Biochemist: What surface does this 63-residue minibinder cover on its target, a bacterial HTH dtxR-type domain-containing protein?

Target sequence: MKKMSVLTQSKEDYLEAILVISLEKKWVRVSDLADYLGVKMSSVATGIRFLAENGLVNHEKYGYIELTREGIRVAKQVYARHKTLYKFLHDFLGLSEPVAWRDACRMEHVLDAKTMKRLLKFLEFIETCPEGEPLWLSNFHSFLKTGKRPEPCLRREK

Starting binder: MSRRERRRIRMEGLSWLAFAIVMFDLDDSEEIDEVFDVIDEAESIEEAKEYFDELIERLRAEQ

Modelled complex:
């Protein structure tokens, strides 16, 4: 039974944010989250209280925010999804870092779970190619730049 | 040990765990559980740090 399936996407974003902020700050506060997410501190405080009640964080009033064991598990899953979408948008579609990160966040909130799963499998398939980056991907990047199919795409016999 | 030092070990350990997850793609649920056990049971921050240094060294070698 997966209780995390009942979390709103904004609550999952809080867990991911705590994970990422922890790379730079050992003592995470509500204000750090508010600054990182660009939202009001009152909204963050309410969200953190909800997460604490569900066993995903520990937060003493006026204290620091700690991910629990289950909170880490959820945060890792959210981060992995966000990172994969970012990689698709940035590395494969050639979008800039700020655009790819922003749109990865948006897509994560709106995509059907089946769509996400297929995208992850597609990326896995590409990344496990024994010969490295596929030629078709390099050709696609050239096509984005020039608007023309590169010569190496000529294996269309008949 | 003092409550303050236990809390310090926890905060430092969670920061180190976040680093392992984000920078080294630590994804093994059993290993993450072991990290939490170390954080909860370490008798000093030096003991916890030694564990995490070994963990990071191993993860780095796997990349």
């Amino acid at each position: 039974m997966k209780k995390m399936s009942v979390l709103t996407q904004s609550k999952e974003d809080y867990l991911e944010a705590i994970l990422v902020i922890s790379l730079e700050k050992k003592w995470v506060r509500v204000s750090d989250l508010a600054d990182y997410l660009g939202v009001k501190m009152s909204s963050v405080a309410t969200g953190i209280r909800f997460l604490a009640e569900n066993g995903l964080v520990n937060h003493e009033k006026y204290g620091y925010i700690e991910l629990t064991r289950e909170g880490i598990r959820v945060a890792k899953q959210v981060y992995a999804r966000h990172k994969t979408l970012y990689k698709f948008l940035h590395d494969f579609l050639g979008l800039s870092e700020p655009v790819a990160w922003r749109d990865a966040c948006r897509m994560e909130h709106v995509l059907d779970a089946k769509t996400m799963k297929r995208l992850l499998k597609f990326l896995e398939f590409i990344e496990t190619c024994p010969e490295g980056e596929p030629l078709w991907l390099s050709n696609f990047h050239s096509f984005l730049k020039t608007g023309k199919r590169p010569e190496p795409c000529l294996r269309r016999e008949k | 040990m003092s409550r303050r030092e236990r809390r310090r070990i926890r905060m430092e350990g969670l920061s180190w765990l976040a680093f392992a997850i984000v920078m080294f793609d630590l994804d093994d649920s059993e290993e993450i559980d072991e990290v939490f056990d170390v954080i909860d049971e370490a008798e000093s921050i030096e003991e916890a740090k030694e564990y995490f240094d070994e963990l990071i060294e191993r993860l780095r070698a796997e990349q």

Structural biologist: A hydrophobic patch across two helices, bordered by charged side chains and loops. All structures and outcomes here are computed predictions about the interface, not measurements.

Biochemist: The first step edits the binder's first helix, where Phe19 touches target Leu23 and Val22 touches target Leu19, Leu23 and Tyr79. Does F19Y with V22I improve binding, or is it a liability?

Structural biologist: It's a predicted liability. No reliable pose emerges, and neither edit can be singled out. The starting design remains the parent, the best so far on which each step builds.

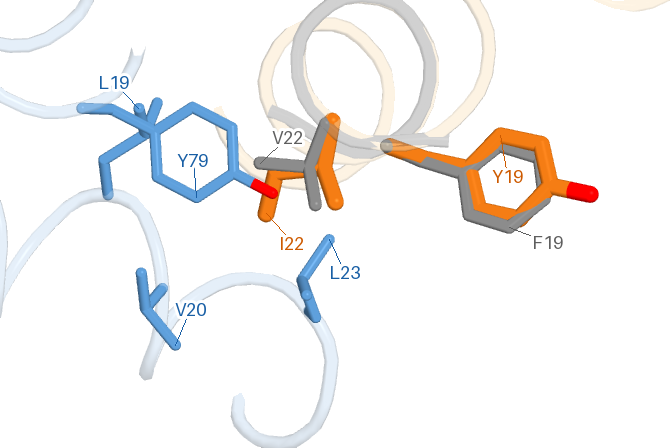
V22I and F19Y are overlaid on the parent's pose, with old side chains gray, new ones orange, and target Leu19, Val20, Leu23 and Tyr79 blue. Throughout, dashed lines are the polar contacts of just the one model drawn; the text follows the consensus of the predictions, so the two can differ.

Biochemist: Next come M11S, V22I and L26P. Binder Met11 rests against target Trp27 and Glu66, Val22 is as before, and the binder's loop residue Leu26 grazes target Lys76. True or false: this variant binds less tightly.

Structural biologist: True, as modelled. Its placement is uncertain, so contacts can't explain why.

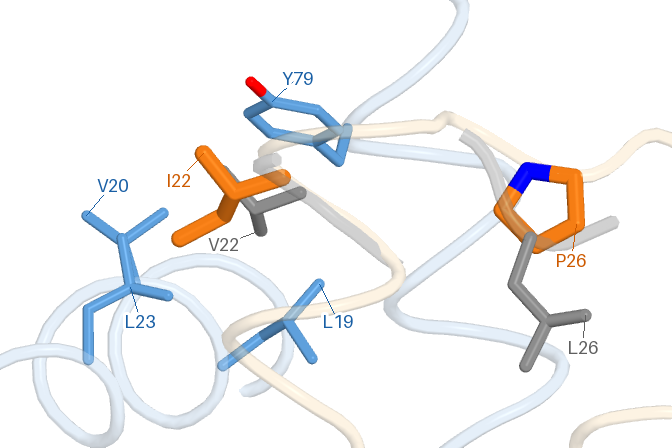
V22I and L26P are overlaid on the parent's pose, with target Leu19, Leu23 and Tyr79.

Biochemist: M11Y replaces that same methionine, while D25Y replaces a loop aspartate paired with target Lys83. Which way does binding move?

Structural biologist: Downward, in the prediction, with no dependable pose. Losing the salt bridge may contribute, but the edits are confounded.

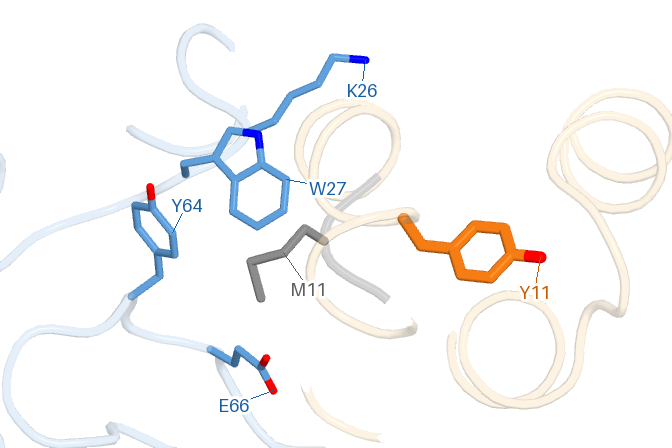
M11Y is overlaid on the parent's pose beside target Lys26, Trp27 and Glu66.

Biochemist: Does M11Y alone, beside target Trp27 and Glu66, make a stronger binder?

Structural biologist: No, it's predicted weaker, again without a settled pose. An aromatic ring may be too bulky here.

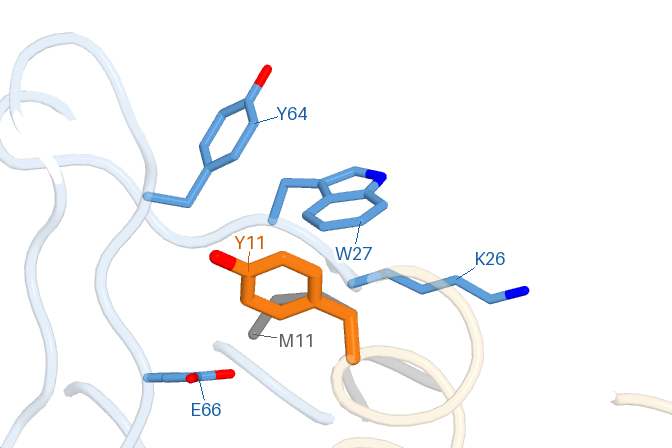
M11Y is shown with target Lys26, Trp27, Tyr64 and Glu66.

Biochemist: Does M11I, at the same contact, cost us anything?

Structural biologist: Yes, predicted binding falls, and the docking is uncertain. Hydrophobicity seems insufficient; isoleucine branches near the backbone and may fit less easily than flexible methionine.

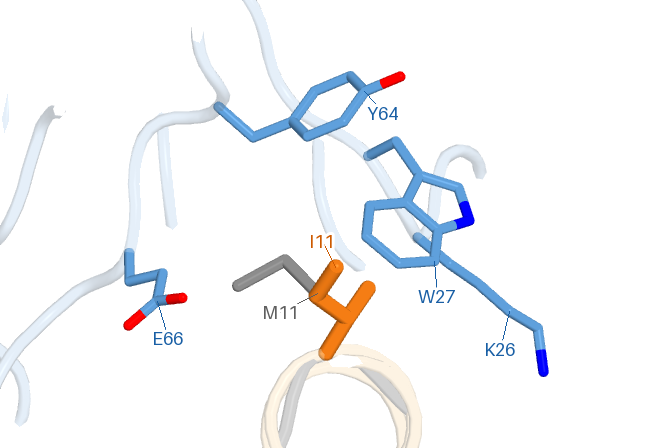
M11I is overlaid on the parent's pose near target Lys26, Trp27 and Glu66.

Biochemist: Binder Ala18 lightly brushes target Leu19, Ser22 and Leu23. Would swapping the parent for A18P improve our hit?

Structural biologist: No, it's a computed setback, with no trustworthy pose. Proline lacks the backbone hydrogen-bond donor a helix needs and probably distorts the first helix.

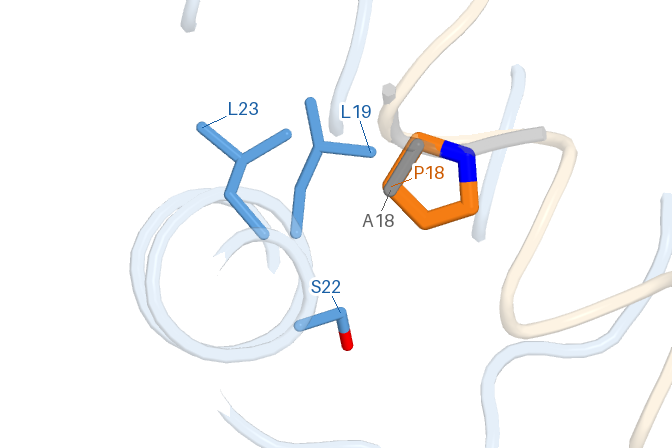
A18P is shown with target Leu19, Ser22 and Leu23.

Biochemist: Now R8E, S15Q and S29N. Binder Arg8 grazes target Trp27. Binder Ser15 hydrogen-bonds to the target's Ser22 backbone and touches its Lys26. Ser29, in the binder's second helix, has no steady partner. Improvement or liability?

Structural biologist: A large predicted improvement, and this becomes the parent. Gln15 keeps serine's contacts, Glu8 skims target Lys26 and Trp27, and Asn29 lies against target Arg73 while hydrogen-bonding to Lys76. Binder Met11, Asp27 and Ile32 gain contacts with target Lys26, Lys76 and Ile72, respectively, although binder Asp40 loses its salt bridge to target Arg69. Both helices may sit better, but no single edit earns the credit.

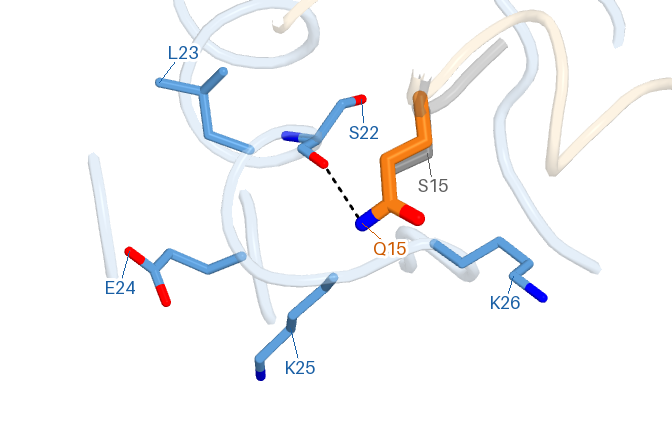
S15Q is shown with target Ser22, Leu23 and Lys26.

Biochemist: L14T changes a first-helix leucine lying against target Glu66 and Ile72, and N29Q lengthens that new asparagine. True or false: binding is less tight.

Structural biologist: True, by prediction. Gln29 preserves asparagine's contacts, but Thr14 hardly reaches target Glu66 and Leu67, and both it and binder Ile32 lack packing against target Ile72. Poorer coverage there is a plausible cause.

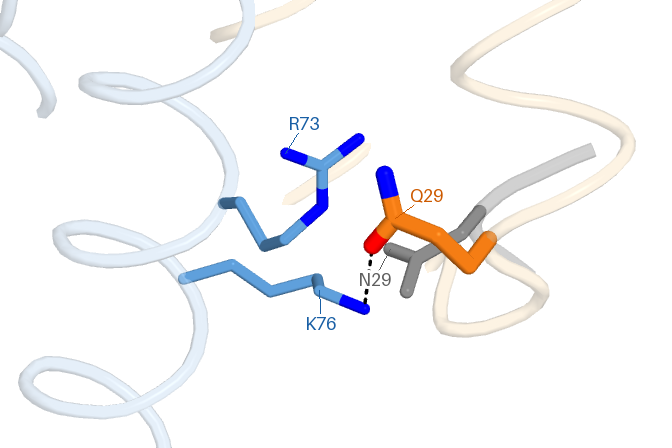
N29Q is shown with target Arg73 and Lys76.

Biochemist: Binder Met11 now touches target Lys26, Trp27 and Glu66. In which direction does M11A take binding?

Structural biologist: Upward: predicted binding improves, making this the parent. Alanine keeps the lysine and tryptophan contacts and gives up the glutamate. A small, helix-favoring residue probably fits this loop more comfortably.

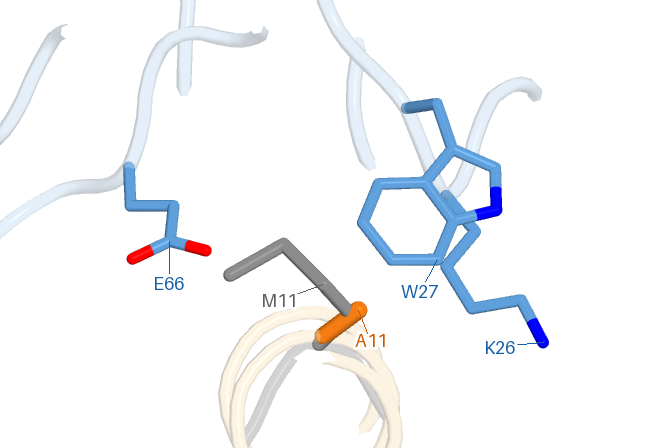
M11A is shown with target Lys26, Trp27 and Glu66.

Biochemist: Q15S and N29S restore serines where the binder hydrogen-bonds to target Ser22 and Lys76. Is that a stronger binder?

Structural biologist: No, weaker in the model. Ser15 keeps its hydrogen bond but leaves target Lys26, and Ser29 has no lasting contact. Binder Val22 and Asp27 also lose target Leu19 and Lys76, respectively. The serines may be too short.

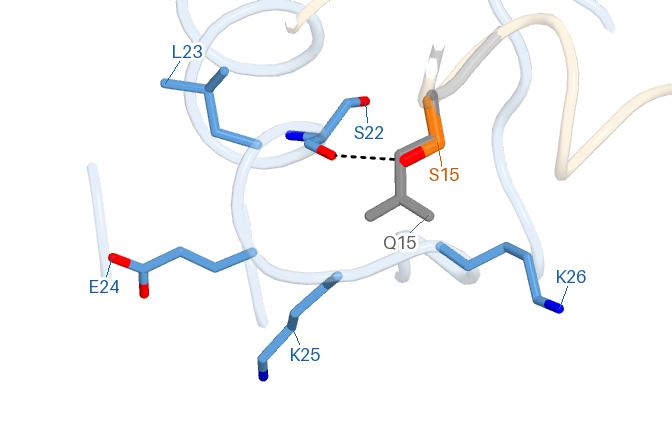
Q15S is shown with target Ser22, Leu23 and Lys26.

Biochemist: Binder Arg10 forms a salt bridge with target Glu66, and Gln15 meets target Ser22 and Lys26. Does R10K with Q15N cost anything?

Structural biologist: Yes, computed binding drops. Lys10 keeps the bridge and Asn15 the hydrogen bond, but Asn15 loses target Lys26, and binder Val22 loses target Leu19. That suggests glutamine's reach matters, without isolating it.

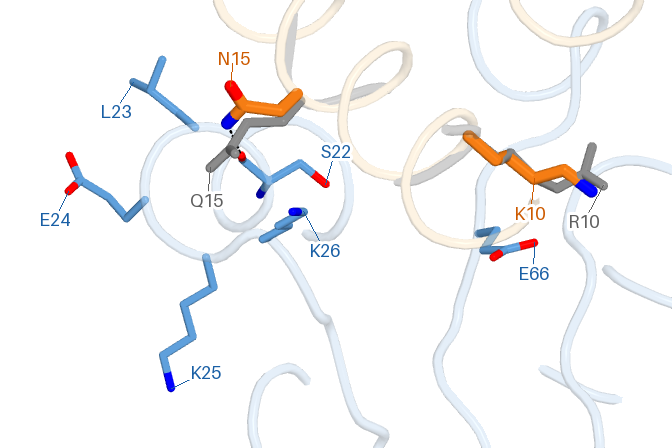
Q15N and R10K are shown with target Ser22, Lys26 and Glu66.

Biochemist: Binder Asn29 hydrogen-bonds to target Lys76. Would N29Q alone improve our hit?

Structural biologist: No, it's predicted to be a lateral change, so the parent stays. Gln29 only brushes target Arg73 and Lys76, while binder Phe19 and Ile32 lose target Leu23 and Ile72, respectively. The contacts don't explain this tolerance, but it points toward L14T as the earlier liability.

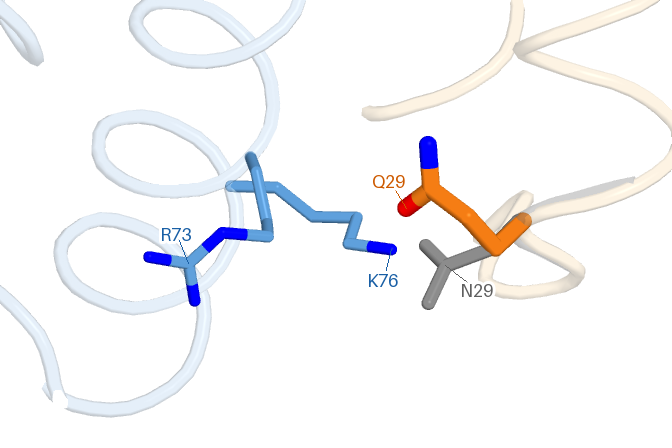
N29Q appears beside target Arg73 and Lys76.

Biochemist: Now that same N29Q comes with I21Y, whose first-helix isoleucine sits against target Leu19 and Lys76. Improvement or liability?

Structural biologist: A large predicted liability, leaving no reliable pose. Since N29Q alone is neutral, tyrosine is the likely cause, perhaps by crowding a snug site.

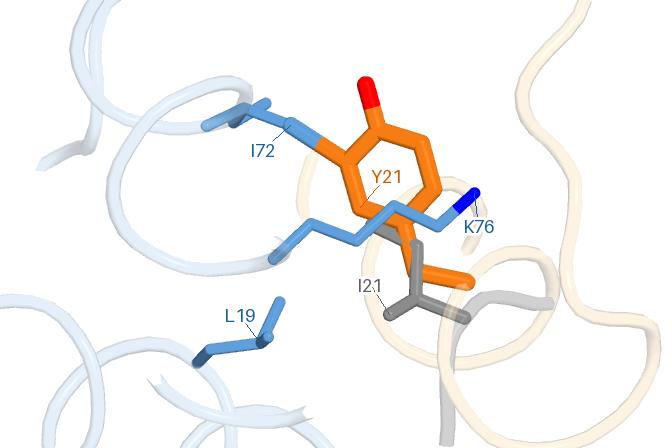
I21Y is shown with target Leu19, Ile72 and Lys76.

Biochemist: R10T replaces the arginine bridging to target Glu66, and V22I the valine on target Leu19, Leu23 and Tyr79. True or false: this binds less tightly.

Structural biologist: False; it's predicted to bind more tightly and becomes the parent. Ile22 keeps valine's partners and adds target Val20, while Thr10 scarcely meets target Glu66. Fuller hydrophobic packing may help, but neither edit is isolated, and V22I also appears in two earlier setbacks with different companions.

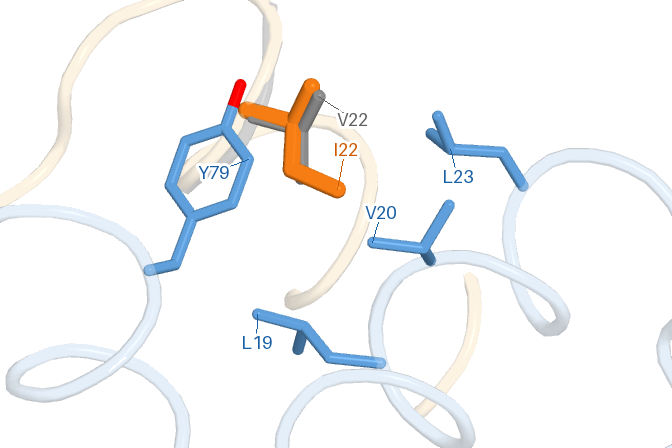
V22I is shown with target Leu19, Val20, Leu23 and Tyr79.

Biochemist: Met23, in the binder's first helix, just grazes target Leu23. Which way does M23N move binding?

Structural biologist: Neither way, as computed, and it isn't kept. Asparagine makes the same glancing contact, suggesting a peripheral position.

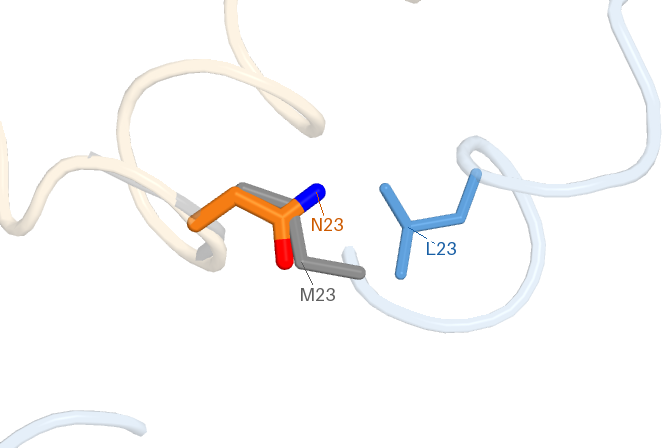
M23N is shown with target Leu23.

Biochemist: Take D27I, E31D and E43R. The binder's loop residue Asp27 has a backbone hydrogen bond to target Lys76; its second-helix Glu31 and loop Glu43 have no steady target partners. Is this a stronger binder?

Structural biologist: No, predicted weaker. The backbone bond survives and the other two positions stay disengaged, so the contacts offer no explanation.

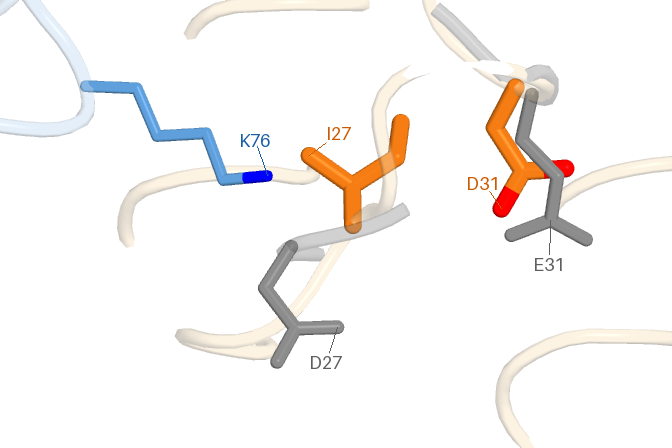
D27I and E31D are shown with target Lys76.

Biochemist: In the binder's second helix, Asp33 pairs with target Arg69 and Arg73, and Phe36 covers target Thr68, Arg69 and Ile72. Does D33Y with F36E cost anything?

Structural biologist: Yes, predicted binding falls sharply, with no credible pose. Removing the salt bridges, putting charge into a packed site, or both could be responsible.

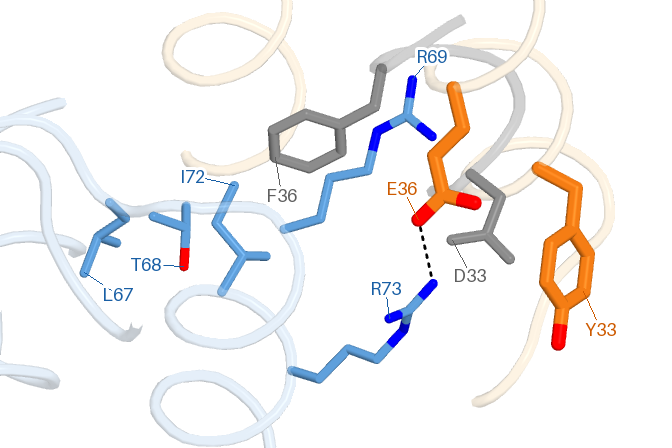
F36E and D33Y are shown with target Thr68, Arg69, Ile72 and Arg73.

Biochemist: Binder Ala11 nestles against target Lys26 and Trp27. Would A11T improve our hit?

Structural biologist: No, it's a modelled setback. Thr11 retains the tryptophan, but both it and binder Gln15 lose the lysine. As with isoleucine, branching near the backbone seems unwelcome.

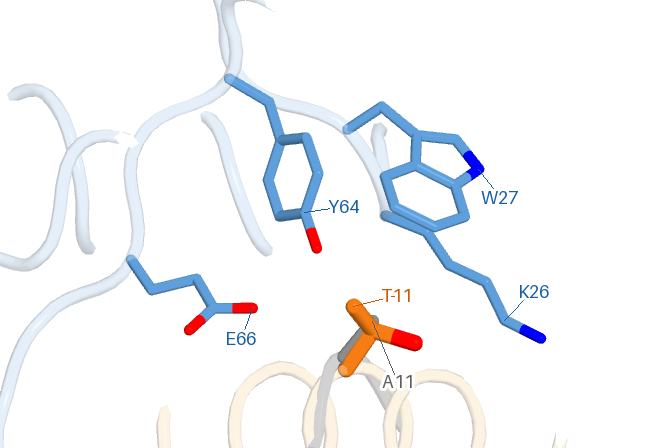
A11T is shown with target Lys26, Trp27 and Glu66.

Biochemist: F36R replaces the ring covering target Thr68, Arg69 and Ile72. Does it improve binding, or is it a liability?

Structural biologist: A large predicted liability, and the binder can't be placed reliably. Arginine probably sacrifices aromatic packing while bringing positive charge close to target Arg69.

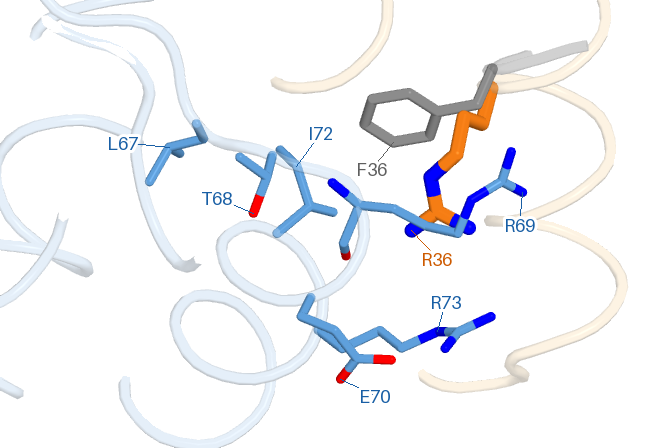
F36R is overlaid on the parent's pose beside target Thr68, Arg69 and Ile72.

Biochemist: Which design comes out best overall?

Structural biologist: The one carrying R8E, R10T, M11A, S15Q, V22I and S29N. It is predicted to bind far better than the start, with a confidently modelled interface.

Final sequence: MSRRERREITAEGLQWLAFAIIMFDLDDNEEIDEVFDVIDEAESIEEAKEYFDELIERLRAEQ

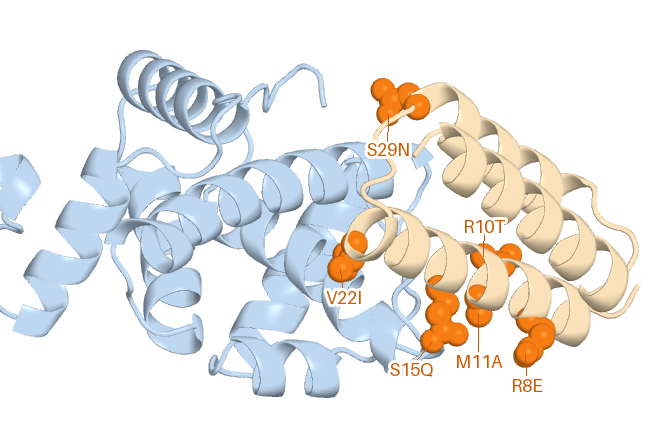
The final complex shows the target in pale blue, the binder in pale orange, and side chains differing from the start as orange spheres.

Biochemist: So what does this target want from a binder?

Structural biologist: The predictions favor a hydrophobic center. Binder Ala18, Phe19, Ile21 and Ile22 cover the patch around target Leu19 and Leu23, while binder Leu14, Leu17, Ile32 and aromatic Phe36 surround target Ile72. Near target Lys26, they favor small Ala11 and long, polar Gln15, which also bonds to the target's Ser22 backbone.

Around the rim, acidic binder residues meet positive target charges: Glu8 and Glu12 with Lys26, Asp25 with Lys83, and Asp33 and Asp37 with Arg69. Either amide side chain serves at binder position 29, and the salt bridge from position 10 appears dispensable.

In the binder, the predictions argue against bulky or branched residues at 11, proline at 18 and charge at 36. Less directly, they also disfavor tyrosine at 21 and shorter side chains at 14 and 15.